The target is a protein with a MerR-type helix-turn-helix domain, a fold known for binding DNA.

Target sequence: MNIGQAARATGISAKMIRYYEDSGLIGPVARTDAGYRLYSPRDIHTLGFIKRSRDMGFSVERIGELLALWKDHSRHSADVKRMASEHIQVLRERIDQLQEMVQTVQALVDCCAGDGRPDCPILRDIETGVPLHGPATPTTFGQAAAGKRKHT

The starting design is a helical minibinder of 67 residues: DALTEFRLKFLEELVDDAERAIKAGDDDAIYEAFDSMFQFSQVASNDGDVDLYNKIISEMIRLAKKL

Predicted complex (target, then binder):
């Protein structure tokens, strides 16, 4: 496969595939006589593993450690268990941060809910990140960007 | 450090590619540039590199305003 085919097959952009090669997460790939990268079925499997691990929230360093265990062909269940447990702890810390944010937003809702006021200035500023000068339905950065991205 | 310089240089390349694509009006190249920056932001986020993540997002917002 060429780099474009590899990107489509793995869901990793062509530039990110080059980033992983240049950073050493993957080894140098074979090249054509013209110098274009050639990705073997094994390279595609490795990139797919990287993509899935990135989506699970693993750091580049952790992905490198997982790849090393996978390629070793000797399964060290204690090492895999340790690394999975450490990642669970990372994810729990992120959950705690999100739970704190939920509590903050809940307190703002409790301040403004059911009192008949049209808006709570603090809650509006947090929800929109935009000044209260606009129309009754405030716009967001995502709405403008989504329109432009749809065109691309 | 060397890793920080490597990542900042990569981001500069992504931004340069996006600016060229926007000036050319090449919609496919614009999409690929933003997709690459988004994927790089996932790498920064997973690594806990808040400064790099914020820089990537700021560049994406700045570039999106040129569309």
């Amino acid at each position: 496969m060429n780099i474009g085919q590899a990107a489509r097959a793995t869901g990793i952009s062509a530039k990110m595939i080059r980033y992983y090669e240049d950073s050493g997460l993957i080894g140098p790939v074979a090249r054509t006589d013209a110098g274009y990268r050639l990705y073997s079925p094994r390279d595609i499997h490795t990139l797919g593993f990287i993509k899935r691990s990135r989506d699970m929230g693993f750091s580049v360093e952790r992905i490198g450690e997982l790849l090393a265990l996978w390629k070793d062909h000797s399964r060290h269940s204690a090492d895999v268990k340790r690394m999975a447990s450490e990642h669970i702890q990372v994810l729990r810390e992120r959950i705690d941060q999100l739970q704190e944010m939920v509590q903050t937003v809940q307190a703002l809702v409790d301040c403004c809910a059911g009192d008949g006021r049209p808006d709570c200035p603090i809650l509006r500023d947090i929800e929109t990140g935009v000044p209260l000068h606009g129309p009754a339905t405030p716009t967001t950065f995502g709405q403008a960007a989504a329109g432009k991205r749809k065109h691309t | 450090d060397a890793l920080t310089e490597f990542r900042l240089k990569f981001l500069e390349e992504l931004v340069d590619d996006a600016e060229r694509a926007i000036k050319a009006g090449d919609d496919d190249a614009i999409y690929e540039a933003f997709d690459s920056m988004f994927q790089f932001s996932q790498v920064a986020s997973n690594d806990g590199d808040v400064d790099l993540y914020n820089k990537i997002i700021s560049e994406m917002i700045r570039l999106a305003k040129k569309l």

The site on the target includes the helical residues K15, M16, Y19 and R54, along with the loop residues G11 to S13 and G57 to S59. The binder meets it with its first two helices. Every structure and every effect on binding described here is predicted by computation, not measured. Each candidate makes one or more swaps in the working design, the best binder so far, and is compared with it.

Candidate 1: what does Q39W do? In helix 2, binder Q39 hydrogen-bonds to target R54 and the backbone of G11 and S13, and lies against I12, S13, M16 and R54.

Result: Predicted binding is greatly reduced, and the starting design stays. The variant cannot be placed reliably on the target. A bulky indole probably cannot fit this niche or reproduce the amide's hydrogen bonds.

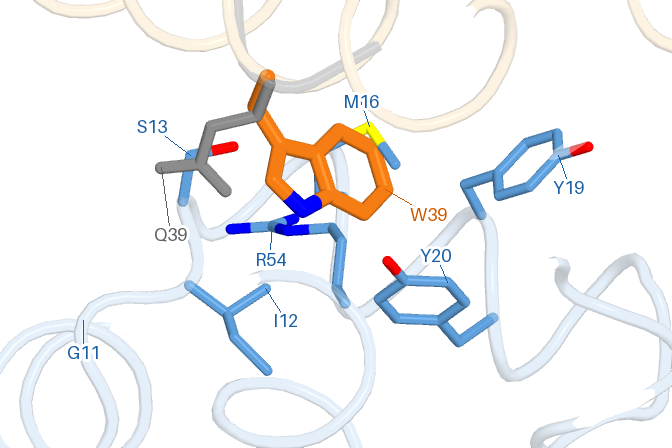
Q39W is overlaid on the earlier pose near target G11, I12, S13, M16, Y19, Y20 and R54, with the old side chain gray, the new one orange and target residues blue. The close-ups each come from a single predicted structure, whose polar contacts are dashed; the description keeps to bonds found in a majority of the models.

Candidate 2: how does F40M fare? Binder F40, in helix 2, rests against target M16 and Y19.

Result: The modelled interaction gets weaker, so F40 stays. Methionine reaches the same residues, though the binder shifts. A flexible chain may cover them less well than a flat ring.

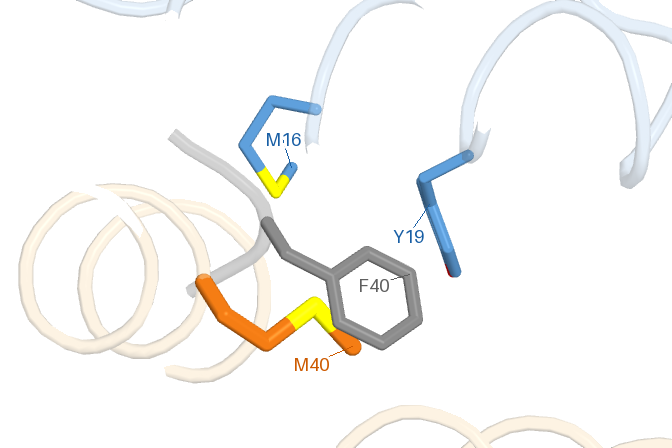
F40M is shown with target M16 and Y19.

Candidate 3: what happens with R7G and L14Q together? In helix 1, binder R7 lies along target Y19 and hydrogen-bonds to it, while binder L14 touches target K15.

Result: Computed binding goes down, and neither swap is kept. No dependable arrangement emerges. Glycine removes a side chain and may loosen the helix, but the effect of L14Q cannot be separated out.

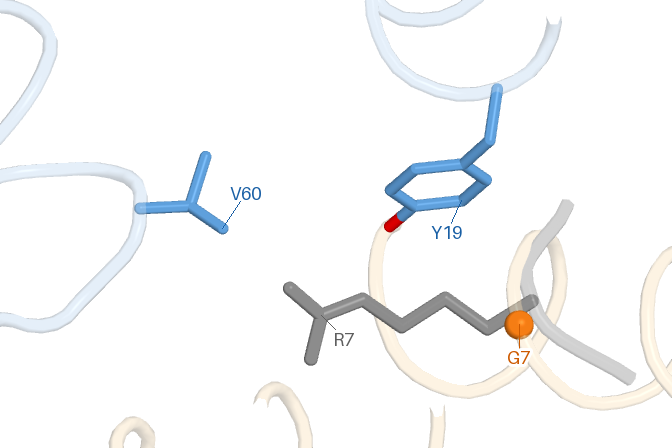
R7G is overlaid on the earlier pose beside target Y19 and V60.

Candidate 4: what about Q39I? It replaces the binder glutamine that hydrogen-bonds to target G11, S13 and R54.

Result: Computed binding drops sharply, and Q39 stays. The new contacts are uncertain. Isoleucine is much smaller than tryptophan, which suggests that lost hydrogen bonds matter here beyond bulk alone.

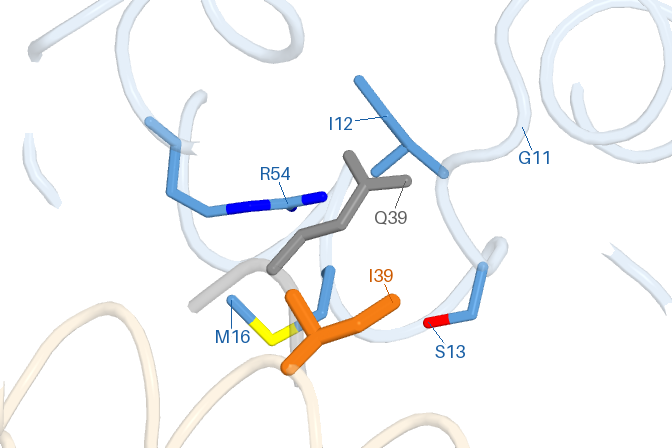
Q39I appears with target G11, I12, S13, M16 and R54.

Candidate 5: how does R7F affect the design? Binder R7 offers target Y19 both surface contact and a hydrogen bond.

Result: The modelled interaction gets much weaker, and the swap is dropped. The binder finds no clear placement. Phenylalanine cannot supply the hydrogen bond, and its rigid ring may fit poorly where arginine can bend.

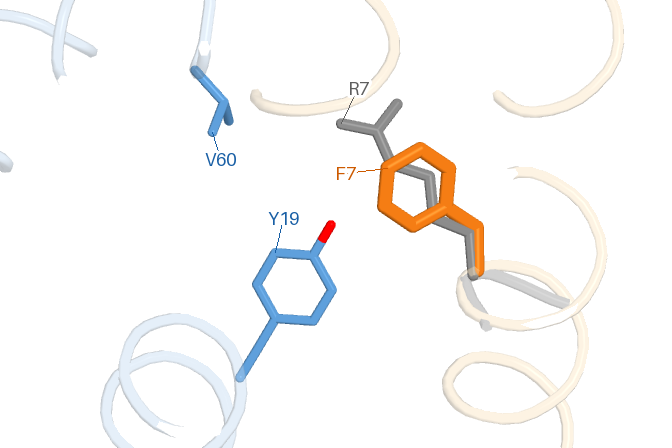
R7F is superimposed on the earlier pose near target Y19 and V60.

Candidate 6: what follows from I30L with Q39K? Both sit in helix 2, where binder I30 has no lasting target contact and Q39 bridges the target's G11 to S13 loop and R54.

Result: Predicted binding is greatly reduced, and both swaps are discarded. The complex has no trustworthy geometry. Lysine cannot accept a hydrogen bond and might repel target R54, although I30L could also contribute.

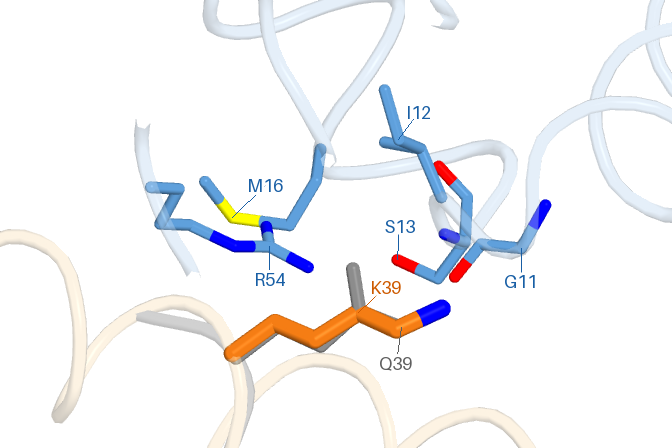
Q39K is overlaid on the earlier pose among target G11, I12, S13, M16 and R54.

Candidate 7: what does F34Y do? Binder F34, in helix 2, makes no consistent contact with the target.

Result: Predicted binding is improved, and F34Y enters the working design. The binder shifts, but tyrosine has no consistent target partner either, so the contacts do not explain the gain.

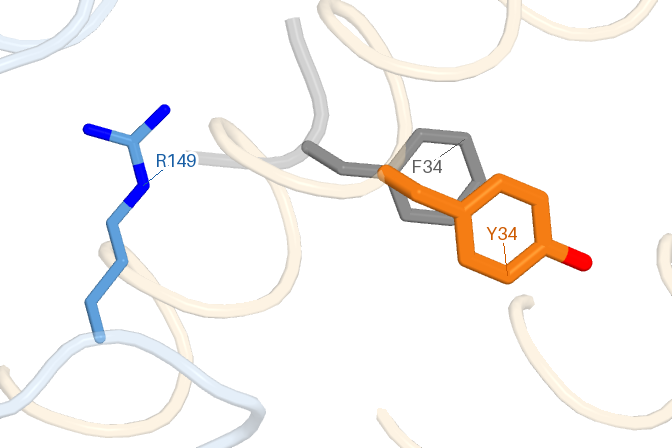
F34Y is shown with target R149.

Candidate 8: how does V15A fare? Binder V15 sits in helix 1 without a regular partner on the target.

Result: Predicted binding is essentially unchanged, and V15 is retained. Alanine does not engage the target either, which probably explains why trimming the side chain matters little.

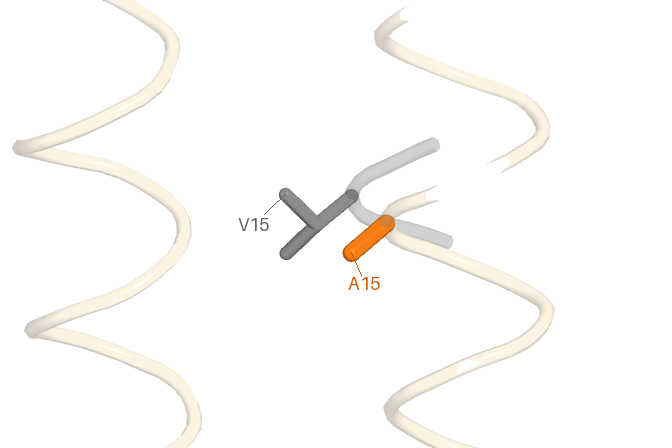
V15A is shown with no target residue near enough to draw.

Candidate 9: what about F10I? From helix 1, binder F10 nestles against target K15, M16 and Y19.

Result: Computed binding falls steeply, so F10 stays. The variant's position on the target is unresolved. Short, branched isoleucine probably cannot span the surface that the ring covers, despite being hydrophobic.

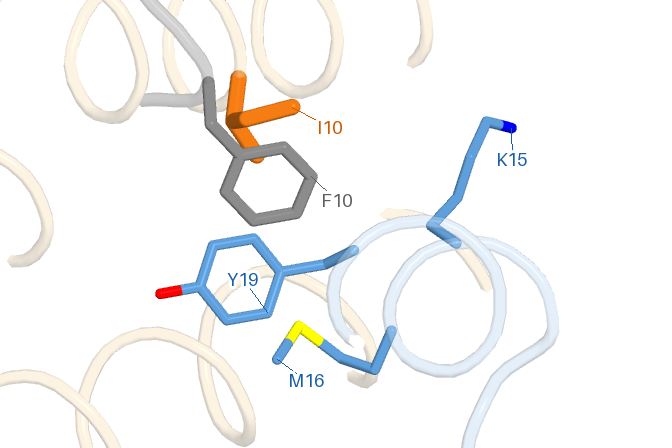
F10I appears with target K15, M16 and Y19.

Candidate 10: what is the effect of Q42Y? Binder Q42, in helix 2, leans against target R54.

Result: The modelled interaction becomes far weaker, and Q42 is kept. Tyrosine still touches target R54, but the binder moves and its D47 loses contact with target S59. Accommodating the larger ring may disturb the fit further along the helix.

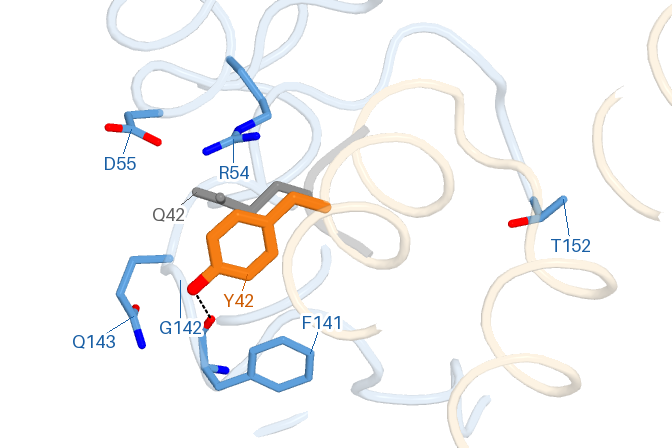
Q42Y is shown with target R54, D55, F141, G142, Q143 and T152.

Candidate 11: what do L14R and S45N do together? Binder L14 touches target K15, while binder S45, in helix 2, only grazes target R94.

Result: Predicted binding is reduced, and neither swap is adopted. Binder R14 still touches target K15, bringing positive charges together. The binder shifts, its N45 has no stable contact, and its R7 no longer lies along target Y19. Charge repulsion is a plausible cause, though neither swap is tested alone.

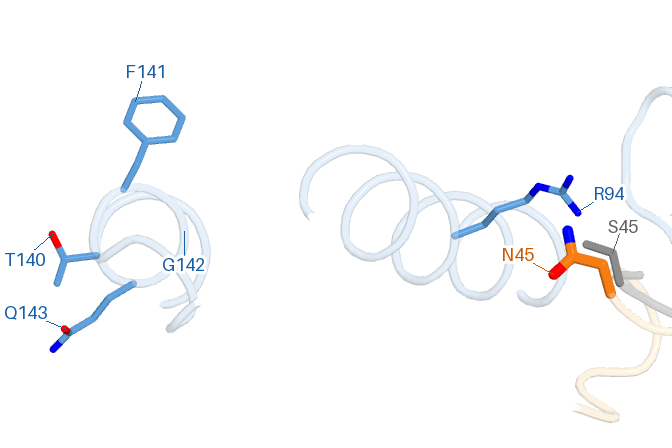
S45N appears with target R94, T140, F141, G142 and Q143.

Candidate 12: how does F40L fare? The binder's F40 ring sits against target M16 and Y19.

Result: Computed binding goes down, and F40 remains. Leucine keeps both partners in a shifted pose, as methionine does. Hydrophobic character seems to preserve the contacts without matching the ring's fit.

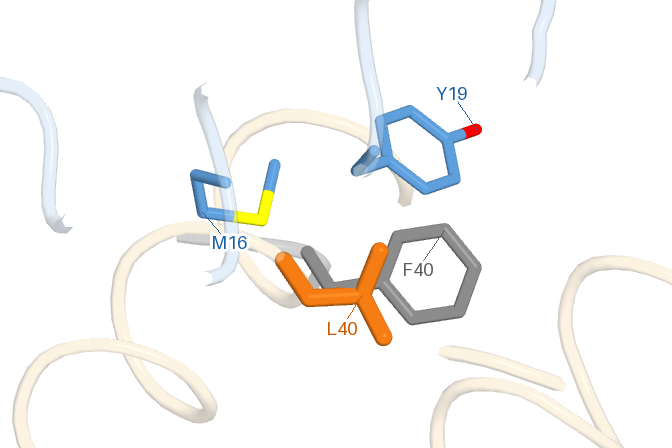
F40L is shown beside target M16 and Y19.

Candidate 13: what does F40E do? It replaces the same binder ring next to target M16 and Y19.

Result: Predicted binding is severely reduced, and the swap is rejected. No reliable pose is found. Burying a carboxylate on this largely nonpolar patch is probably costly, which would explain a larger loss than with leucine or methionine.

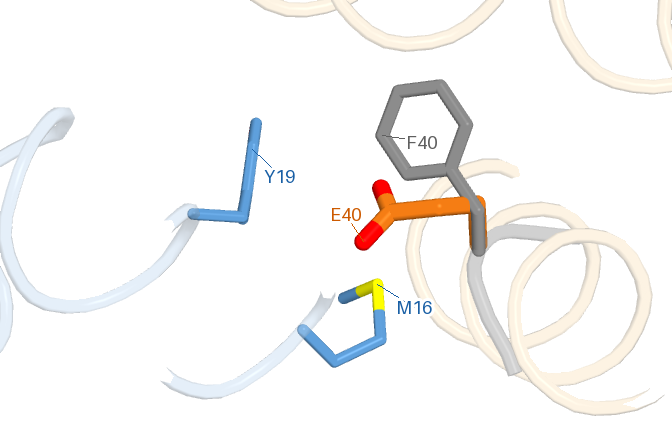
F40E is superimposed on the earlier pose with target M16 and Y19.

Candidate 14: what comes of F6R with D35K? Binder F6, in helix 1, meets target Y19, D22 and S23, while binder D35, in helix 2, just brushes target S13.

Result: The modelled interaction weakens, and both swaps are dropped. Binder K35 rests against target S13, but binder R6 holds no lasting contact. As the pose shifts, binder S36 leaves target K15, binder Q39 loses its hydrogen bond to target R54, and binder D47 leaves target S59. Losing the ring may unseat the binder, though either swap could be responsible.

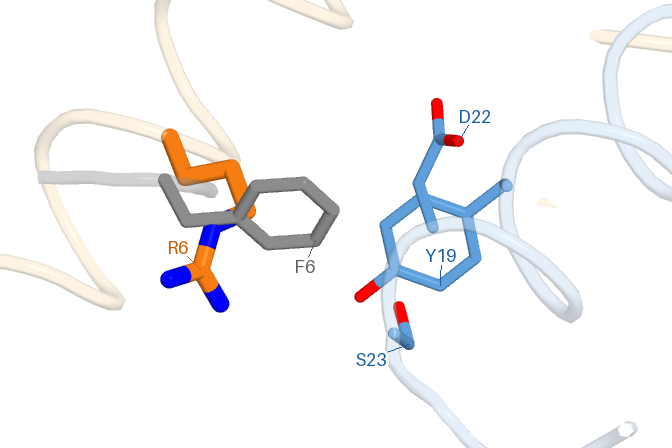
F6R appears with target Y19, D22 and S23.

Candidate 15: what about F10R with I61V? Binder F10 covers target K15, M16 and Y19, while binder I61, in helix 3, has only marginal contact with target V130.

Result: Computed binding goes far down, and neither swap is kept. The new contacts cannot be assigned with confidence. Trading a ring for a positive charge beside target K15 is the likelier cause, but I61V is not tested separately.

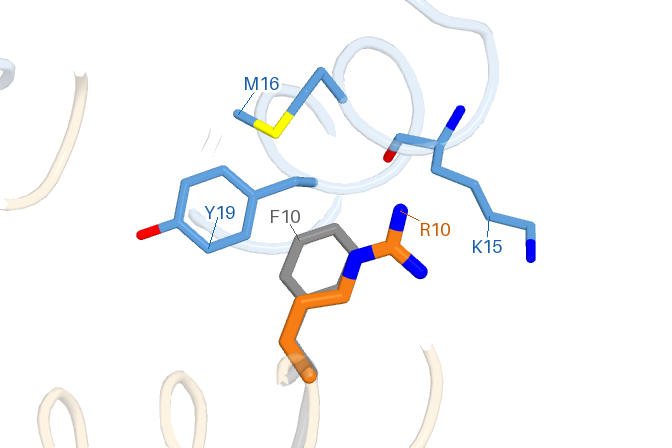
F10R is overlaid on the earlier pose near target K15, M16 and Y19.

Candidate 16: what is the effect of V50A? Binder V50, in helix 3, has no persistent target contact.

Result: The modelled interaction gets stronger, and V50A joins F34Y in the working design. The pose changes, yet alanine makes no persistent contact either, leaving the improvement unexplained.

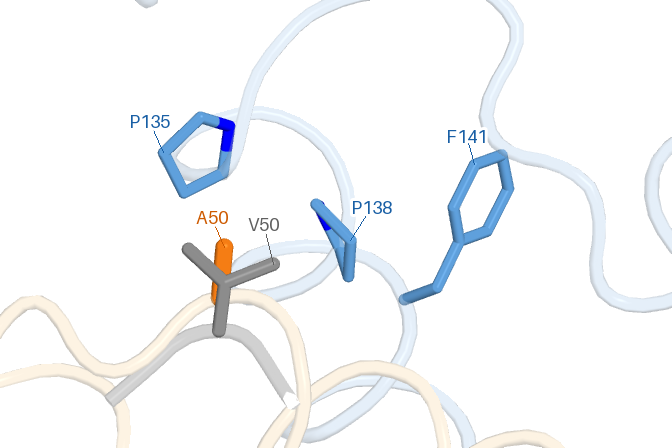
V50A is shown with target P135, P138 and F141.

Candidate 17: how do R7Q and F10M fare together? Binder R7 touches and hydrogen-bonds to target Y19, and binder F10 lies against target K15, M16 and Y19.

Result: Predicted binding is reduced, so the working design stands. Methionine keeps the ring's partners, but glutamine scarcely reaches target Y19. In the shifted pose, binder E13 gains a salt bridge to target K15, and binder Q42 gains hydrogen bonds to target R54 and D55. These additions apparently do not make up for a looser fit around target Y19.

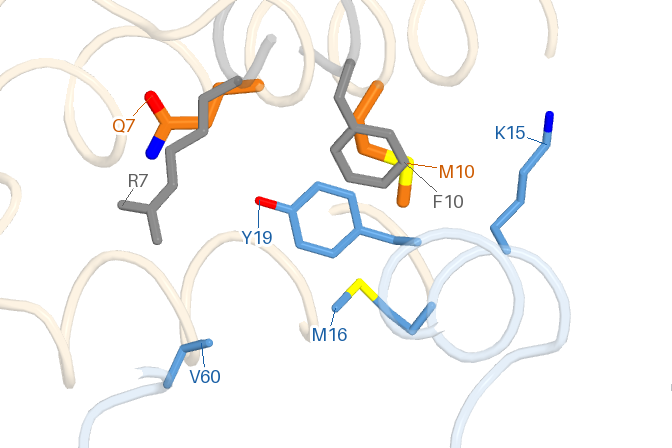
F10M and R7Q appear with target K15, M16, Y19 and V60.

Candidate 18: what happens with F38H and I61R? Binder F38, in helix 2, has no regular target partner, and binder I61 now lightly brushes target I126.

Result: Computed binding goes up, and both swaps are carried forward. Neither new residue contacts the target consistently. More polar side chains may suit these positions, but the contacts offer no explanation, and neither swap can be credited alone.

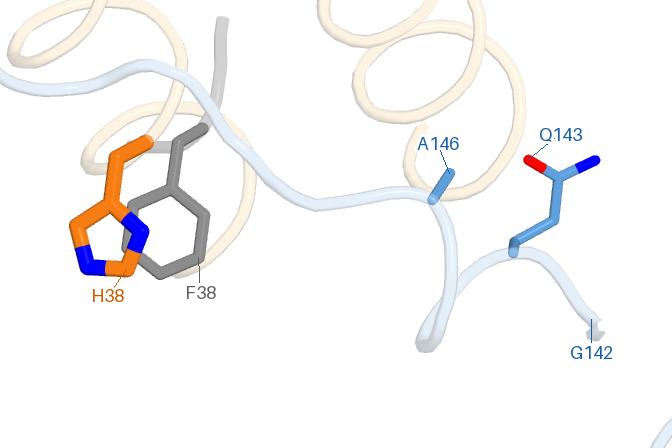
F38H is shown with target G142, Q143 and A146.

Candidate 19: what do S36D and D47N do together? In helix 2, binder S36 hydrogen-bonds to target S13 and touches K15. Binder D47 touches target S59 and hydrogen-bonds to the backbone of V60.

Result: The modelled interaction gets weaker, and the pair is set aside. Binder D36 keeps serine's contacts and adds a salt bridge to target K15, while binder N47 keeps the bond to target V60 but loses S59. The pose shifts, bringing binder Q39 back against target S13. A neutral amide may suit the backbone less well than a carboxylate, or aspartate may crowd position 36.

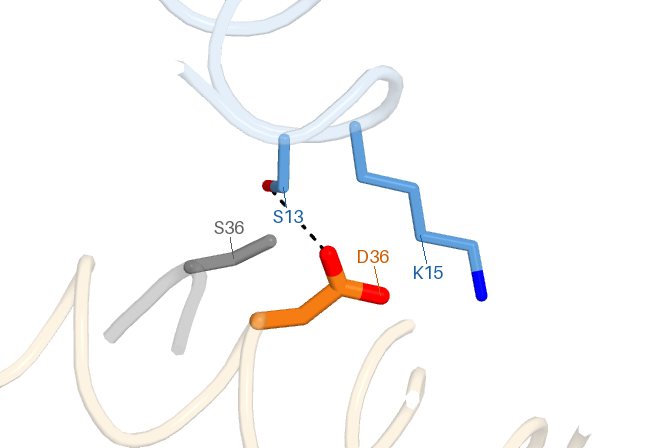
S36D appears with target S13 and K15.

The best design overall is candidate 18, which carries F34Y, F38H, V50A and I61R. Its predicted binding is greatly improved over the start, and its interface is modelled with confidence.

Final sequence: DALTEFRLKFLEELVDDAERAIKAGDDDAIYEAYDSMHQFSQVASNDGDADLYNKIISEMRRLAKKL

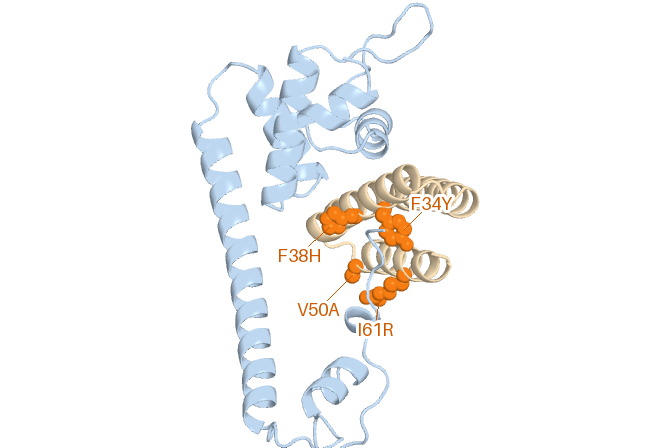
The whole final complex shows the target in pale blue and the binder in pale orange, with side chains that differ from the start as orange spheres.

Against this target, the predictions favor aromatic cover around target M16 and Y19, supplied by binder F10 and F40, with F6 alongside. At position 40, other hydrophobic residues keep the contacts but lower predicted binding, and glutamate lowers it much more. At position 10, even isoleucine is a poor substitute. The evidence for F6 comes only from a paired swap.

Around those rings, the predictions favor well-placed polar groups: glutamine at binder position 39 for the target's loop backbone and R54, arginine at 7 for target Y19, and glutamine over tyrosine at 42. Binder L14, D17 and S36 meet target K15, with D17 forming a salt bridge, while binder N46 and D47 hydrogen-bond to the target backbone at R54, F58 and V60. These supporting positions are never varied alone, so their individual worth is less certain.

The computed gains all come from positions without steady target contact, which makes such positions worth exploring while the central contacts are preserved. The predictions argue against replacing Q39, removing the interface rings or placing positive charge beside target K15, and against accepting a new salt bridge at the expense of the existing fit.